Fitting a helical minibinder to the surface of a ferredoxin

A surface that mixes greasy side chains with acidic ones poses a chemical problem: a binder must cover the former without stripping water from the latter and leaving them unpaired. The target here, a putative 2Fe-2S ferredoxin from Sphingomonadales, offered such a surface. All structures and binding outcomes below came from computational prediction, and none was measured.

Target sequence: MPKVTYRPVNGDAITVDAFPDMTLMEIALCNDIPGIVGLCGGICSCATCHVYIDDAWVARLPQPTGEERDMVDGLDNARPTSRLGCQVTVTDALDGLVVEVAEEA

Starting design, a minibinder of 92 residues: GKLLYILIIIQILKQIVQQLKRQLEDEDDEESRRDYRIARTIERILDKMGNYIVRRYEENGDDDEELVEIAEKMVTNLFKKILRLIRRRLRR

The predicted pose of the binder on its target:
């Protein structure tokens, strides 16, 4: 099972196990990660699952779709590493993935 | 074994969530639409968990103590979220 590490805005990093083919949002919800709410339910219409992908991992992820890019570009706290956690599926190839939970803008 | 109990619990939680979705489906307010989306997300998580546990059981049998520990924690967390949704519907 892949492991994912979340760094919350406040508090220590949290490393959790992921069932295969869950999104970062789904993994966070079943592990009670602070700061990831998922109010839009993964339909890419809000930013309650906004994360920053650690620099060591960015190149390993698929490029975001235009819909995700448009949503992220509208955020005041967007970075080049920004992703919506509902749009990132974690596979065995991403074992060890590290993300920072974004502060809600 | 314990994996089979977890699968039974997952199925029970899925049925509870499916009932919540039916109750929320006809509501028009934004809070109910949000809760419907949360319930649907929980249902998808439970489906993914169940499918993976069945596959591991078929491959390795019921003696996967690490998987049991991980799954029990996740089911507990999801149950708490389901209870929160139920309480939100019942509170004034």
């Amino acid at each position: 099972m892949p492991k994912v590490t979340y760094r919350p805005v406040n508090g220590d990093a949290i490393t959790v196990d992921a069932f295969p083919d869950m999104t970062l949002m789904e993994i966070a919800l079943c592990n009670d990660i602070p700061g990831i709410v998922g109010l839009c339910g993964g339909i890419c219409s809000c930013a309650t699952c906004h994360v920053y992908i650690d620099d060591a991992w960015v190149a390993r992820l698929p490029q975001p779709t235009g819909e995700e890019r448009d949503m992220v570009d509208g955020l005041d706290n967007a970075r080049p590493t920004s992703r919506l956690g509902c749009q990132v599926t974690v596979t065995d190839a991403l074992d060890g993935l590290v993300v920072e939970v974004a502060e809600e803008a | 074994g314990k994996l089979l109990y977890i699968l039974i619990i997952i199925q029970i939680l899925k049925q509870i969530v499916q009932q919540l979705k039916r109750q929320l489906e006809d509501e028009d307010d934004e809070e109910s639409r949000r809760d419907y989306r949360i319930a649907r997300t929980i249902e998808r998580i439970l489906d993914k968990m169940g499918n993976y546990i069945v596959r591991r059981y078929e491959e390795n049998g019921d003696d996967d103590e690490e998987l049991v520990e991980i799954a029990e924690k996740m089911v507990t967390n999801l149950f708490k979220k389901i209870l929160r949704l139920i309480r939100r519907r019942l509170r004034r």

The binder began with its second and third helices against the target. Its M49, Y52, I53, L67 and M74 surrounded target F19, while its I45, M74, N77 and L78 met target C30. Binder K48 and K81 formed salt bridges with target E26 and D32, respectively. Each trial made several replacements in the current lead, the best design to that point, so no outcome could be assigned to one alone.

Trial 1 combined Y52→R, L67→F, A71→V and L78→N, and predicted affinity decreased. Although V71 reached target F19, binder I53 lost it, R52 gave up target M1, and N78 only grazed target C30. Thinner nonpolar packing may have been the cost. The starting design remained the lead.

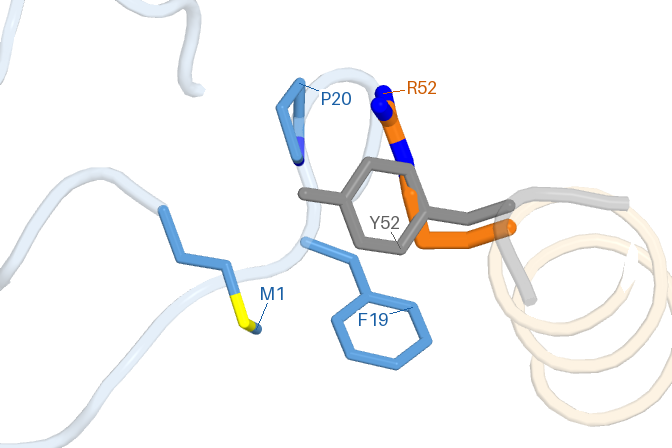
Y52→R beside target M1, F19 and P20, with the old side chain gray, the new one orange and target residues blue. Only one of the repeated predictions is pictured each time, with dashes for its possible hydrogen bonds; only those that persist from model to model count as bonds in the text.

Trial 2 made D29→S, E66→T, I70→T and M74→Y, which increased predicted affinity. On the third helix, Y74 kept methionine's contacts with target F19 and C30 and added hydrogen bonds to target N31 and the D17 backbone. T66 removed a negative charge near target D17, and T70 gained target F19, while S29 lay off the interface. Better polar pairing and less repulsion plausibly helped. All four replacements were carried forward.

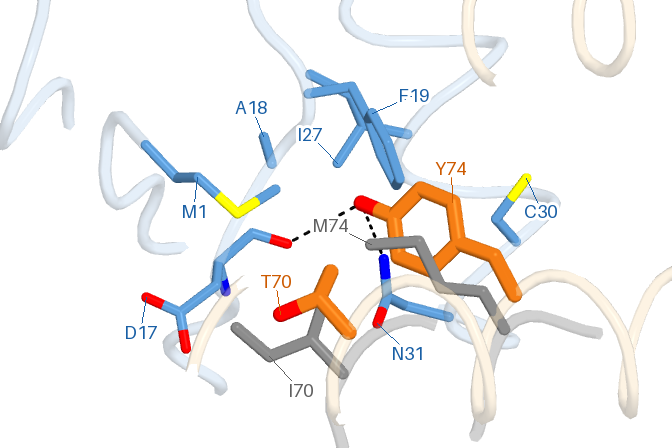
M74→Y and I70→T among target D17, F19, C30 and N31.

With I45→Y, M49→E and Y74→K in trial 3, predicted affinity decreased sharply. K74 lost tyrosine's hydrogen bonds, and E49 placed a carboxylate against target F19, probably a poor match for that nonpolar ring. Y45 also met the ring, the binder shifted, and its K48 lost the salt bridge to target E26.

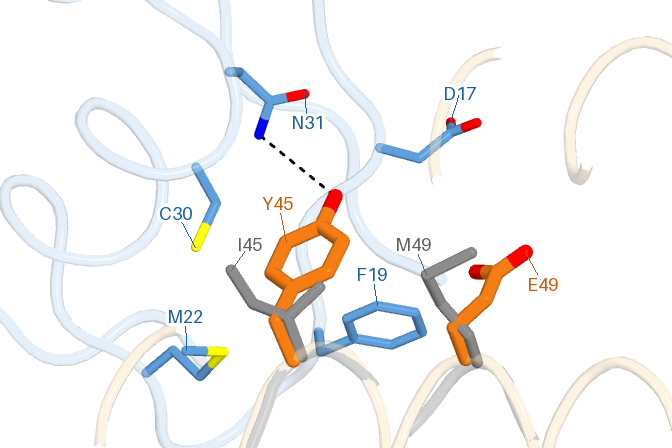
I45→Y and M49→E near target F19, M22 and C30, with the old binder overlaid on the new pose.

Trial 4 introduced G1→S, I38→L and L90→A, and predicted affinity increased. Only position 38, on the second helix, touched the target, exchanging target L39 for L29, while binder R37 gained a hydrogen bond to the target L39 backbone. Leucine's different branching may have fitted this edge better. This design became the current lead.

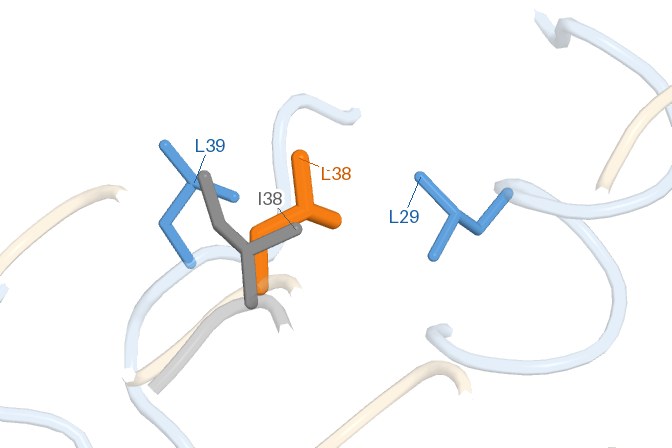
I38→L beside target L29 and L39.

R34→Q, R55→S, Y74→L and L78→Y, in trial 5, brought a large decrease in predicted affinity. L74 still covered target F19 and C30 but could not hydrogen-bond through its side chain. Y78 gained a bond to the target C30 backbone, apparently too little compensation, and binder M49 lost target M22. Neither Q34 nor S55 made lasting contact.

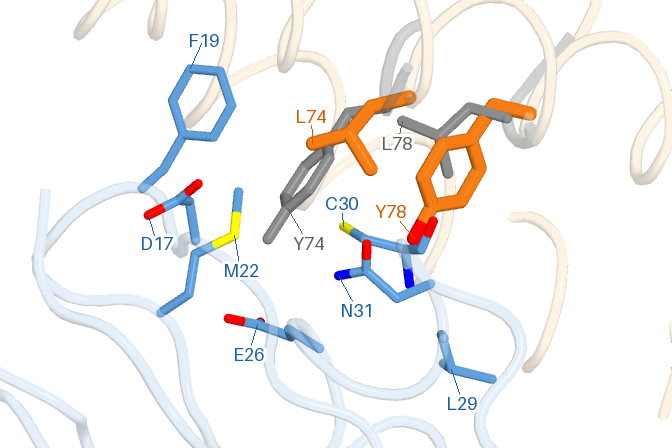
Y74→L and L78→Y near target F19, C30 and N31.

Trial 6 tested Y52→F, A71→Y and N77→V; predicted affinity decreased. F52 preserved the contacts with target F19 and P20, but V77 traded a hydrogen bond to the target C30 backbone for packing. Y71 reached target F19 as binder I53 lost it, echoing trial 1 and suggesting crowding around the ring.

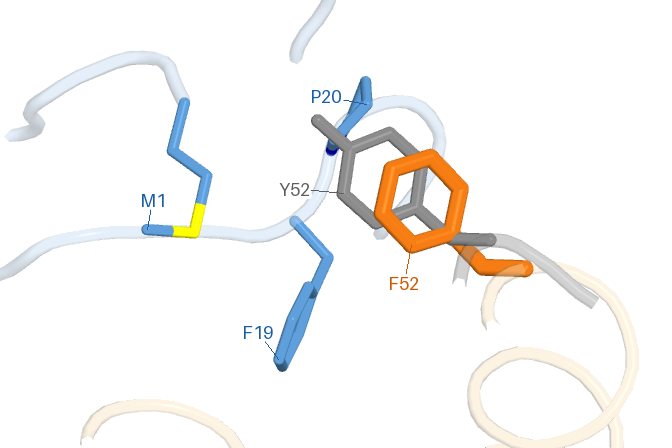
Y52→F beside target M1, F19 and P20.

In trial 7, R44→Y, K48→L and T66→F decreased predicted affinity greatly. R44 had bonded to the target G41 backbone, and K48 to the target D21 backbone and E26 carboxylate. Without these links the binder lay differently, with F66 against target E67. The two basic residues may have helped to orient the second helix.

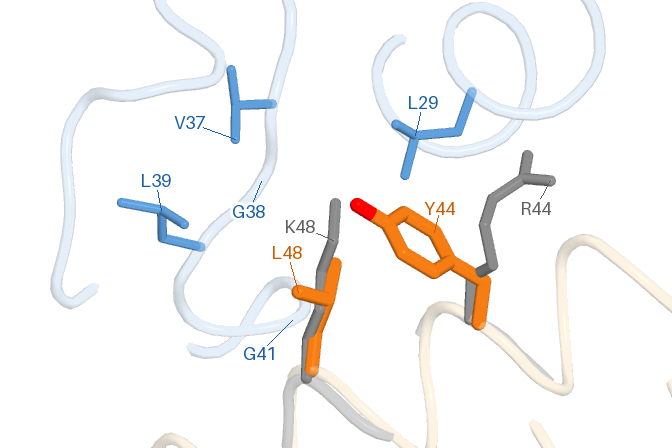
K48→L and R44→Y near target L29, L39 and G41, with the old binder overlaid on the new pose.

Trial 8 made E25→A, R37→A, D62→R and Y74→N, leaving predicted affinity about the same. Positions 25 and 62 lay off the interface. A37 lost its hydrogen bond and N74 retained only target C30, while binder A71 and N77 gained packing. The contacts did not explain this tolerance, but tyrosine was evidently not indispensable. The current lead was kept.

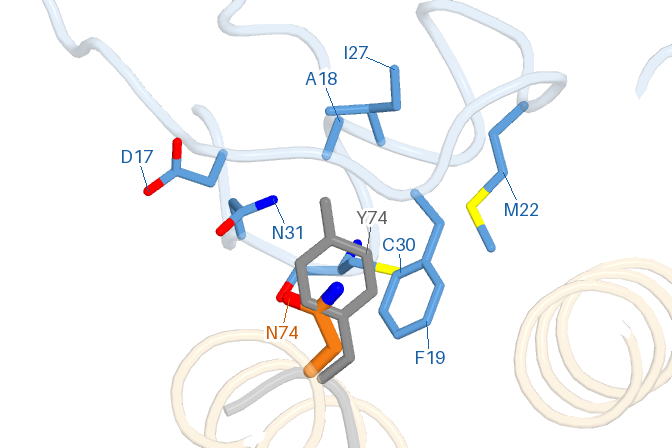
Y74→N among target D17, F19, C30 and N31.

After T41→V, M49→F and L78→I in trial 9, predicted affinity decreased steeply. V41 gained target M25 and I78 kept target C30, whereas F49 held target F19 but lost M22. Flexible methionine may have spanned that pair better, though so small a contact change hardly explained the size of the loss.

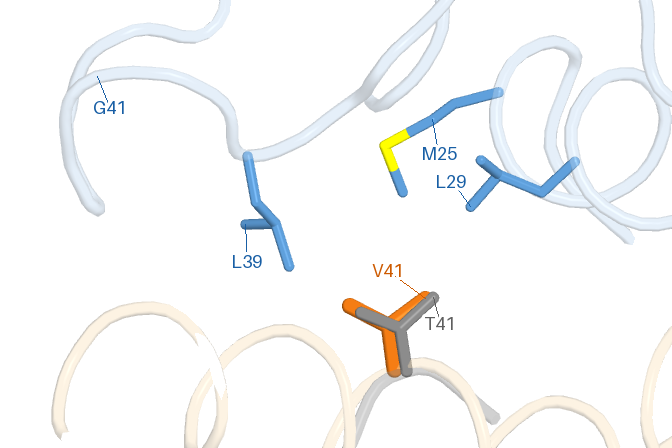
T41→V near target M25, L29, L39 and G41.

Trial 10 combined R34→W, T70→K and K81→I, and predicted affinity decreased. W34 rested against target L39 and C40. K70 gained a salt bridge to target D17 but left F19, and I81 gave up the bridge to target D32. The new contacts apparently did not repay these losses and that of binder R37's hydrogen bond.

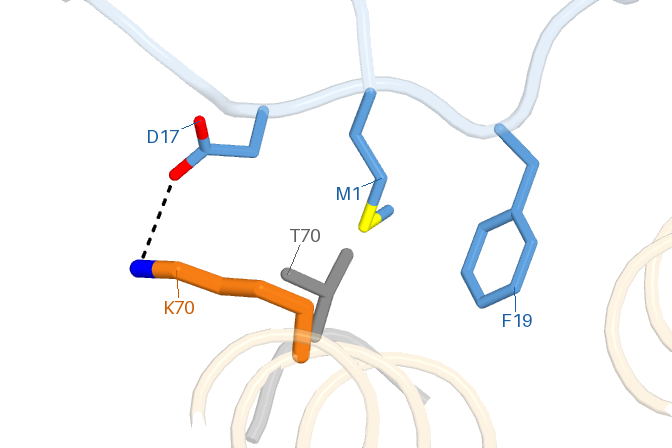
T70→K beside target M1, D17 and F19.

R44→F, L67→R, T70→N and L78→A followed in trial 11, with a large decrease in predicted affinity. N70 bonded to the target D17 backbone, but both it and R67 lost target F19. A78 no longer reached target C30, and F44 lost the bond to target G41. Uncovering the nonpolar patch probably contributed.

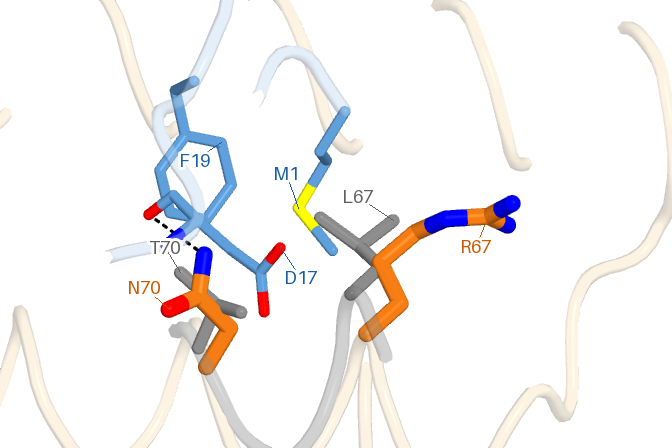
T70→N and L67→R beside target M1, D17 and F19.

Trial 12, with E25→A, K73→L and R88→K, left predicted affinity essentially unchanged. Only position 73 had touched the target, and its hydrogen bond to target N31 disappeared. That bond was perhaps minor, or offset by a new salt bridge from binder R44 to target E26. The replacements were not retained.

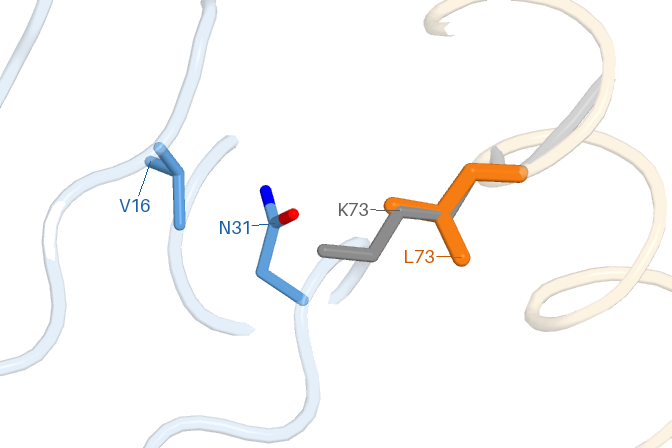
K73→L near target V16 and N31.

Under R34→L, L38→R and R55→D in trial 13, predicted affinity held roughly steady. L34 and R38 only brushed target L39, and D55 stayed clear of the target. The packing on target L29 and the binder R37 hydrogen bond gained in trial 4 both vanished, suggesting that neither was essential. The current lead stood.

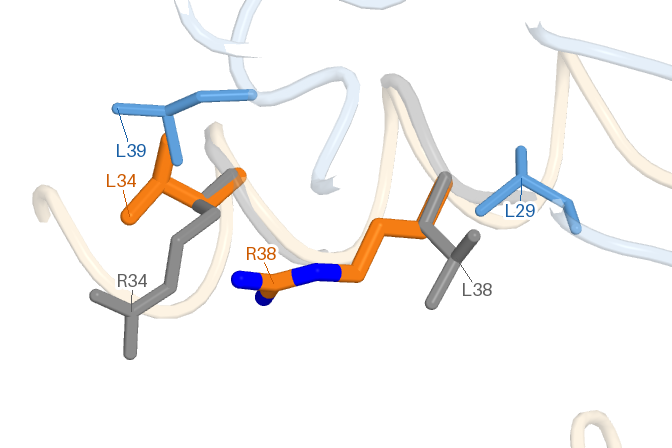
L38→R and R34→L near target L29 and L39.

Trial 14 introduced R44→T, Y52→D and K73→Q, which greatly decreased predicted affinity. T44 and Q73 lost their predecessors' hydrogen bonds. The binder moved, and D52 left target F19 and P20 for C40, I43 and S45. A small charged group was presumably a poor substitute for a ring on that nonpolar surface.

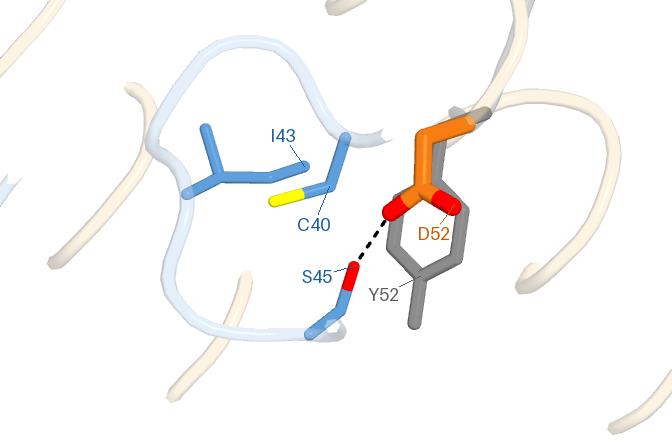
Y52→D near target C40, I43 and S45, with the old binder overlaid on the new pose.

In trial 15, T70→F, K73→S and Y74→K sharply decreased predicted affinity. F70 added target A18, but S73 lost contact, and K74, though bonded to target N31, gave up target D17 and C30. As in trial 3, the binder shifted, suggesting that lysine's charge suited this site poorly.

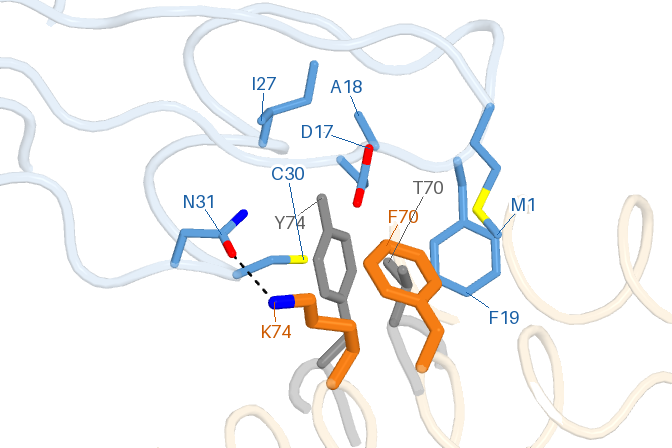
Y74→K and T70→F among target D17, A18, F19, C30 and N31.

Trial 16 made K48→R, I53→H and K81→F, and predicted affinity decreased greatly. R48 kept lysine's polar links but lost target M22, as did binder M49. H53 left target F19, and F81 could not pair with target D32. Losses of packing and charge pairing probably added together.

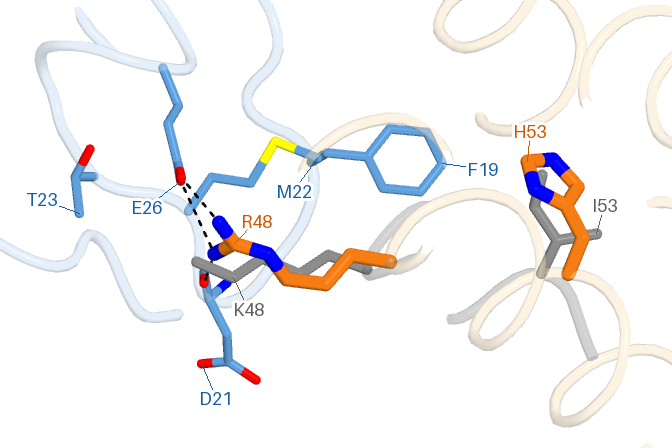
K48→R and I53→H near target F19, D21, M22 and E26.

The best design was therefore that of trial 4, carrying G1→S, D29→S, I38→L, E66→T, I70→T, M74→Y and L90→A. Its predicted affinity was far above that of the start, and its interface was modelled with confidence.

Final design: SKLLYILIIIQILKQIVQQLKRQLEDEDSEESRRDYRLARTIERILDKMGNYIVRRYEENGDDDETLVETAEKYVTNLFKKILRLIRRRARR

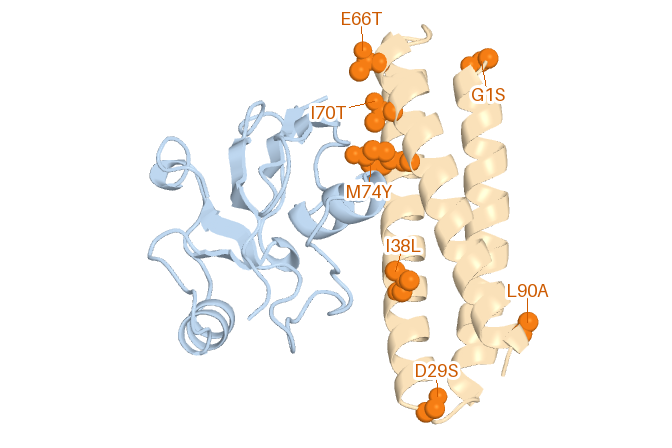
The final complex, with the target pale blue, the binder pale orange and side chains that differ from the start as orange spheres.

The predictions favored close nonpolar coverage of target F19, M22 and C30, supplied by binder I45, M49, Y52, I53, L67 and L78, with a small residue at 71. Near target D17 they favored uncharged threonines at binder positions 66 and 70, together with a tyrosine at 74 that both packed and hydrogen-bonded, although asparagine there was tolerated in one combination. Around this patch, binder K48 and K81 paired with target E26 and D32, while binder R44 and N77 bonded to the target backbone. Binder positions 34, 37, 38 and 73 appeared more forgiving. Judging from these grouped replacements, the changes to avoid were charges at 49, 52, 67 or 74, extra bulk at 71, loss of leucine at 78, and removal of the lysines facing the target's acids.